Mutating a minibinder against Wag31

The target is the cell wall synthesis protein Wag31 from Actinomycetes.

Target sequence: MRIGIFPGMIEGMTPSEIHYIAFRKPPLGKRGYDEDDVDDLLERLERFFRDPAGASMTADDVRKAQFRKPPIGKRGYDTGDVDDFLDQVVNEWPQVKTDQSFPGSHRSAS

Starting binder sequence: QPGSYMIYRDLEEFAEKLGKYKDADEALREFLKEYGLYEYPSKRAVEHAREFFAREMEELAAAAQ

Modelled complex:
Amino acid sequence: MRIGIFPGMIEGMTPSEIHYIAFRKPPLGKRGYDEDDVDDLLERLERFFRDPAGASMTADDVRKAQFRKPPIGKRGYDTGDVDDFLDQVVNEWPQVKTDQSFPGSHRSAS
Amino acid sequence: QPGSYMIYRDLEEFAEKLGKYKDADEALREFLKEYGLYEYPSKRAVEHAREFFAREMEELAAAAQ
Repeated sequence: MRIGIFPGMIEGMTPSEIHYIAFRKPPLGKRGYDEDDVDDLLERLERFFRDPAGASMTADDVRKAQFRKPPIGKRGYDTGDVDDFLDQVVNEWPQVKTDQSFPGSHRSAS
Repeated sequence: QPGSYMIYRDLEEFAEKLGKYKDADEALREFLKEYGLYEYPSKRAVEHAREFFAREMEELAAAAQ
């Protein structure tokens, strides 16, 4: 065994990066993604990255994720920030047995 | 530069000076001020940063034993 995650070594996306990520609010006058919807996905992602064997989740689940607009009076999370981070998550997905490529994708509010 | 505000590295950099503060709440306030968080961070982000500083300060206290 050579290549992998060692203690004290960061390779790819880590649970800590998911746990601590913070997104900006969208520009004034714009509505981003609903915070609760995004936070729910982040929580699932963190659990998966901490224990991939204990949860069923794929990069495609992240690519297909859609988020509602926030409630009236709330701005939500900046869509660009969320999209960029989730693209990074997909790009750094644990890939030891896949034989397929990852086409890029973006989400839109549903 | 543009894109997600990546708080984890900023937390680690700020942790180098945690010895100046009496507790995690003071550290959190100074962190938010230093990083000019003009966008109100989510409750999730604030609570997670507070947890990080509390844990780091506990470790500093333990290492001083």

All structures and binding effects described here are model predictions, and experiments might show something different.

The first mutant, Y8D+A45S, is predicted to impair binding relative to the starting design, which is the reference until a mutant improves on it. In the reference, binder Y8 in helix 1 rests against target S16, E17 and Y20, and A45 in helix 3 against target A22. The mutant cannot be placed reliably, perhaps because both mutations make packing surfaces more polar.

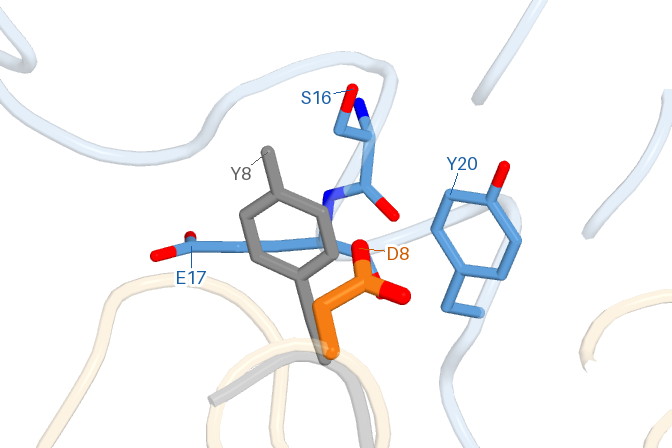
Y8D overlaid on the reference pose near target S16, E17 and Y20, with the old side chain gray, the new one orange and target residues blue. Throughout, dashed lines are the polar contacts of just the one model drawn; the text follows the consensus of the predictions, so the two can differ.

R44F+H48F, both in helix 3, is also predicted to impair binding. Binder R44 hydrogen-bonds to the backbone of target I18, H19 and I21, and H48 to that of H19. Phenylalanine side chains cannot make these bonds, which may explain why no dependable pose emerges.

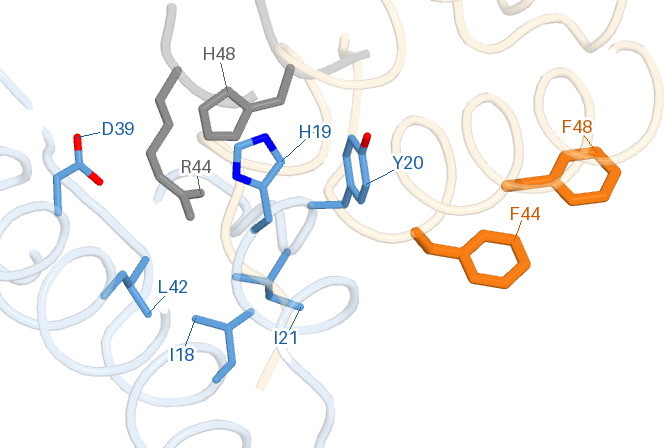
R44F+H48F overlaid on the reference pose near target I18 to I21, D39 and L42.

R44F+A45V is predicted to impair binding too, and its placement is uncertain. It again removes the arginine's hydrogen-bond donors, while putting a branched side chain where alanine meets target A22. Either mutation could be responsible.

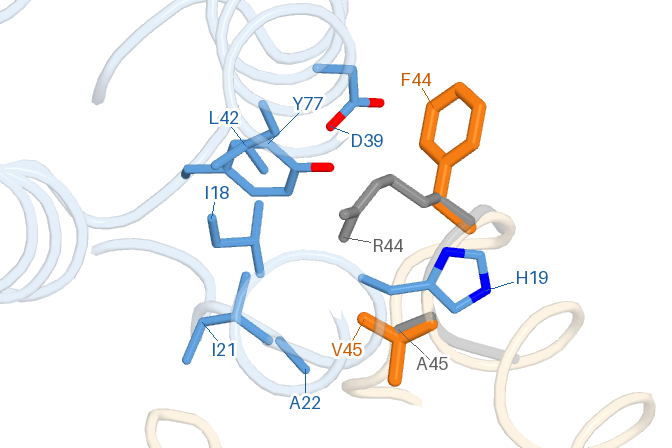
R44F+A45V overlaid on the reference pose near target I18, H19, I21 and A22.

In helix 1, I7L+Y8Q is predicted to impair binding. Binder I7 only grazes target I21, whereas Y8 lies against S16, E17 and Y20. Losing the aromatic ring is a plausible cause, but there is no trustworthy pose to confirm it.

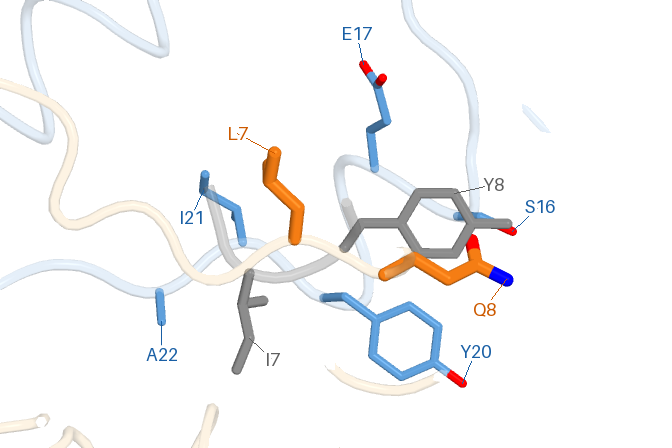
I7L+Y8Q with target S16, E17, Y20, I21 and A22.

F52M, a single mutation in helix 3, is predicted to impair binding. Binder F52 leans on target Y20, and with methionine the complex is poorly defined. A flexible chain may be a weak substitute for a rigid ring against this tyrosine.

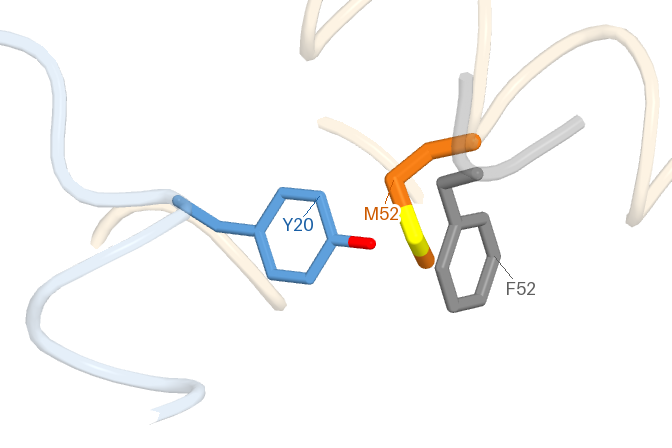
F52M with target Y20.

Y8F+F52I is likewise predicted to impair binding. Both original binder residues touch target Y20. The mutant drops the hydroxyl at position 8 and the ring at 52, and finds no convincing pose, so staying hydrophobic seems insufficient here.

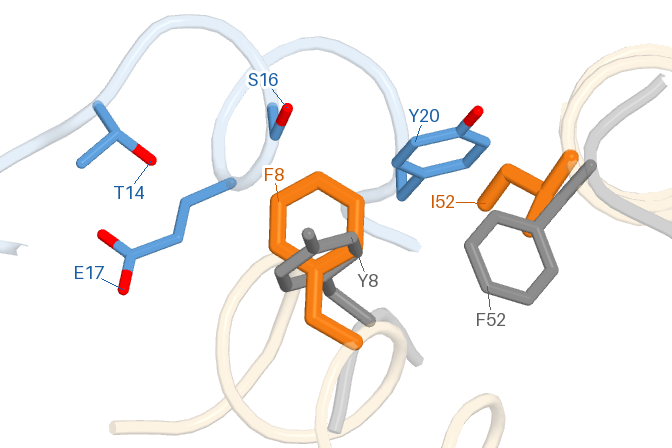
Y8F+F52I overlaid on the reference pose near target T14, S16, E17 and Y20.

M6N, in the loop before helix 1, is predicted to improve binding greatly. Methionine only brushes target I21, while asparagine hydrogen-bonds to the backbone of E17 and packs against Y20. The binder also shifts: its I7 forms a backbone-to-backbone hydrogen bond with target Y20, and its R44 gains salt bridges to target E43 and E46. In exchange, R44 gives up its bonds to target H19 and I21, and binder Y8 leaves target S16. A short amide appears well suited to the exposed target backbone, though the gain may come from the whole rearrangement. This mutant becomes the reference.

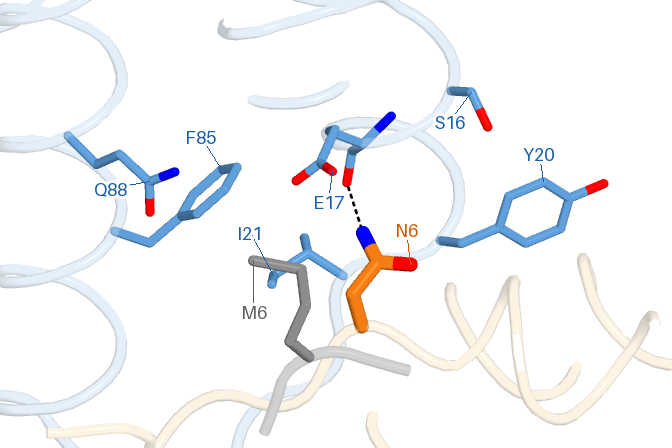
M6N with target S16, E17, Y20, I21, F85 and Q88.

On this background, H48N is predicted to impair binding. Asparagine keeps the histidine's bond to the target H19 backbone and its packing with H19 and Y20. Nearby, however, binder R44 loses its salt bridges while regaining a bond to H19, and binder A45 parts from target A22. The cost may therefore be indirect.

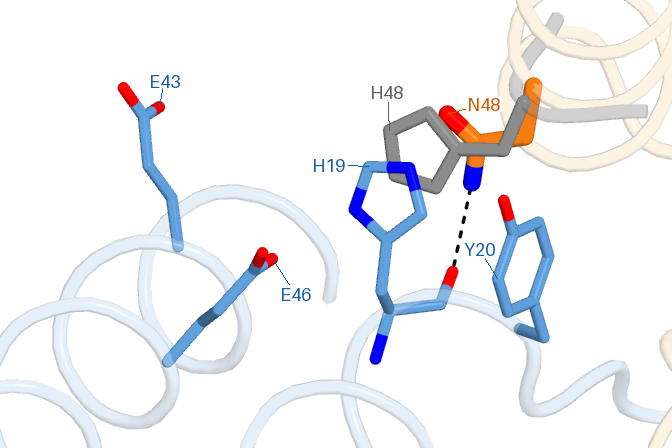
H48N with target H19, Y20, E43 and E46.

R44Q is predicted to impair binding severely. The arginine bonds to the backbone of target I18, lies along D39 and L42, and pairs with E43 and E46. Glutamine retains only the contact with D39, suggesting that this acidic patch calls for arginine's reach and positive charge.

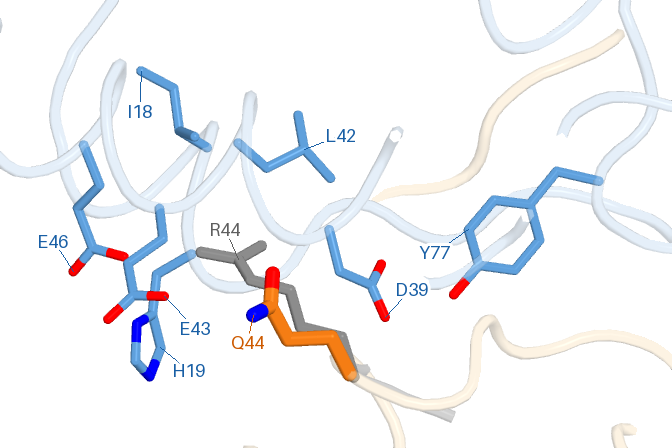
R44Q with target I18, D39, L42, E43 and E46.

In the N-terminal loop, G3L+N6A is predicted to impair binding sharply, leaving no reliable pose. Binder G3 makes only glancing contact with target R24 and D81, but N6 engages the E17 backbone and Y20. Alanine cannot supply that side-chain hydrogen bond, and leucine may also crowd or constrain the loop.

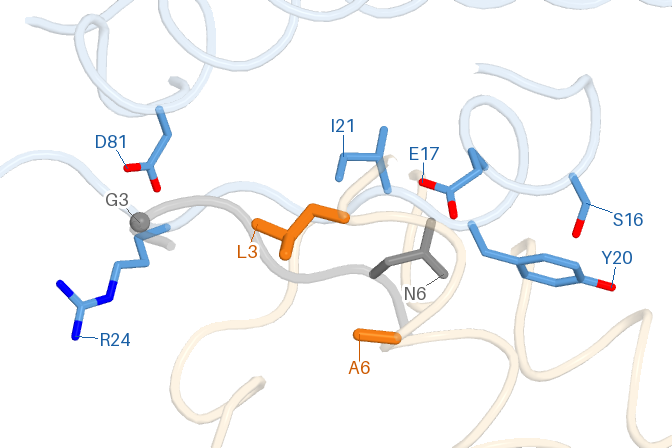
G3L+N6A overlaid on the reference pose near target E17, Y20, R24 and D81.

S42M+F52M is also predicted to impair binding by a wide margin. Binder S42, in the loop before helix 3, sits against target Y77, and F52 against target Y20. The mutant's contacts cannot be assigned with confidence. Methionine may be too large at 42, although F52M is already unfavorable by itself in the starting design.

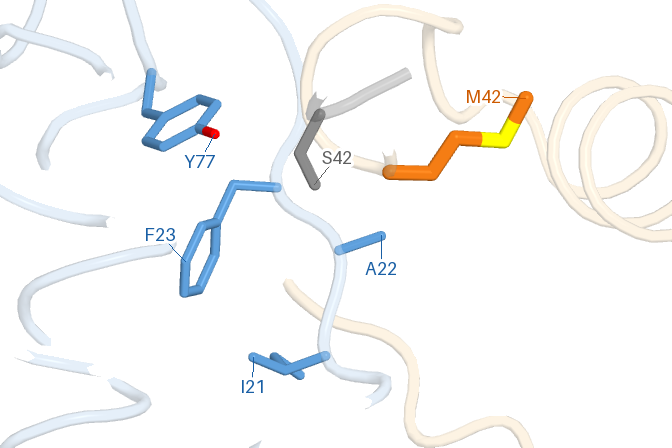
S42M with target I21, A22, F23 and Y77.

H48F is predicted to impair binding strongly, and the binder has no well-defined position. Phenylalanine keeps a ring but cannot hydrogen-bond to the target H19 backbone. Since asparagine keeps that bond and still falls short of the same reference, histidine may offer a useful combination of shape and polarity.

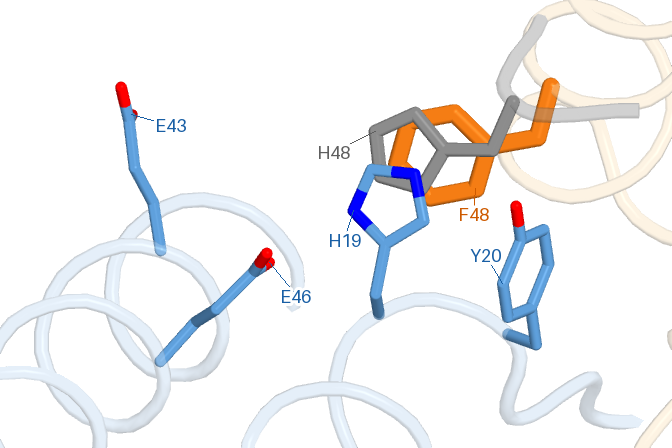
H48F with target H19, Y20, E43 and E46.

The loop mutations S4P+Y38E are predicted to improve binding. Binder S4 touches target I21 and F23 and makes a backbone hydrogen bond to D81. Proline gives up that bond but packs more broadly, against I21, F23, D81, D84 and F85. Elsewhere, binder P41 gains contact with target K25, and S42 with target A22. Position 38 has no lasting target contact as either residue, so the rigid, nonpolar proline ring is the likelier contributor, but neither mutation is tested alone. Both enter the reference.

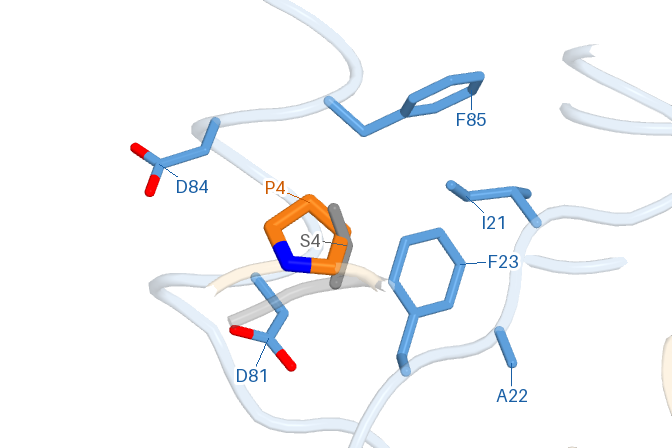
S4P with target I21, F23, D81, D84 and F85.

I7L leaves predicted binding about the same. Leucine preserves the backbone bond to target Y20 but moves its packing from Y20 to A22, while binder N6 loses its contacts with target E17 and Y20. The contacts do not make clear why those losses cost so little. The reference keeps isoleucine.

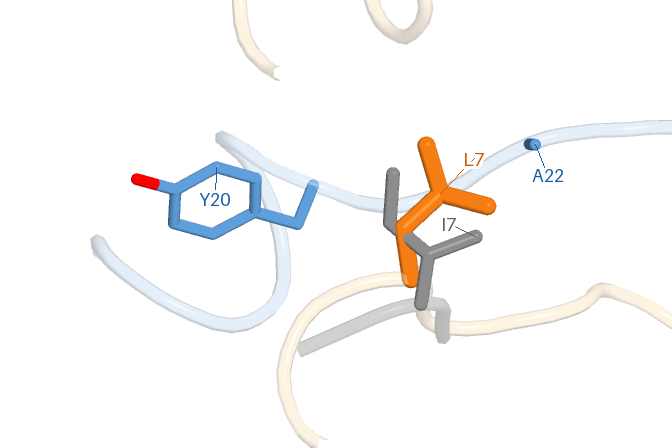
I7L with target Y20 and A22.

With I7L+H48N, predicted binding is again essentially unchanged. Leucine makes the same switch to target A22, and binder N6 suffers the same losses. N48 retains the histidine's contacts with target H19 and Y20, and binder F52 picks up packing against Y20. The earlier penalty for H48N thus seems to depend on context. Neither mutation is carried forward.

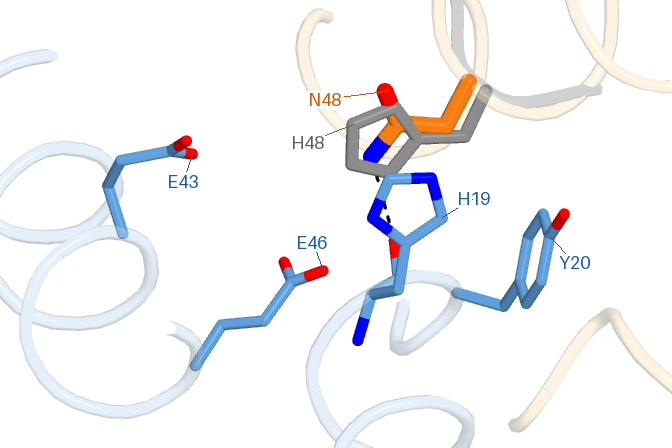
H48N with target H19, Y20, E43 and E46.

Y5I+P41M, both in loops, is predicted to improve binding. Isoleucine keeps the tyrosine's backbone-to-backbone bond with target A22, while methionine only skims K25 where proline packs against R24 and K25. Binder R55 regains a hydrogen bond to target Y20 seen in the starting design, and S42 loses touch with target A22. These changes do not clearly explain the gain or show which mutation supplies it. Both are kept.

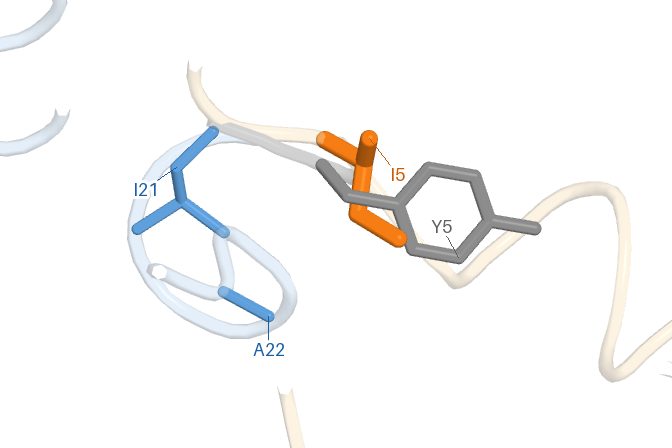
Y5I with target I21 and A22.

The best design overall is S4P+Y5I+M6N+Y38E+P41M. It is predicted to bind far better than the starting design, and its interface is modelled with confidence.

Final binder sequence: QPGPINIYRDLEEFAEKLGKYKDADEALREFLKEYGLEEYMSKRAVEHAREFFAREMEELAAAAQ

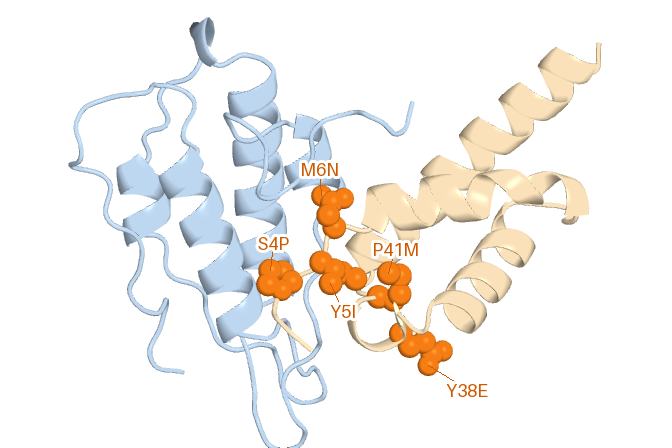
The final complex, with the target pale blue, the binder pale orange and side chains that differ from the start as orange spheres.

The predictions favor a binder that hydrogen-bonds to the Wag31 backbone between E17 and K25 and packs around Y20. Near the binder's N-terminus, that means a short polar asparagine at 6 and probably proline at 4, against target I21 and F23. Binder positions 5 and 7 bond through their backbones to target A22 and Y20 and tolerate some side-chain variation. Binder Y8 and L11 cover Y20, and R55 hydrogen-bonds to it. In the loop before helix 3, binder E39 pairs backbones with target K25, Y40 lies across A22 to R24, and the small S42 bonds to Y77.

In helix 3, the predictions favor a long, positive arginine at 44, which in the final model bonds to the target backbone without the earlier salt bridges, and a hydrogen-bonding residue at 48, preferably histidine. They argue against glutamine at 44, phenylalanine at 44 or 48, and giving up the ring at 52. Replacing Y8, enlarging S42 and trimming N6 to alanine also look unfavorable, although that evidence comes only from combined mutations.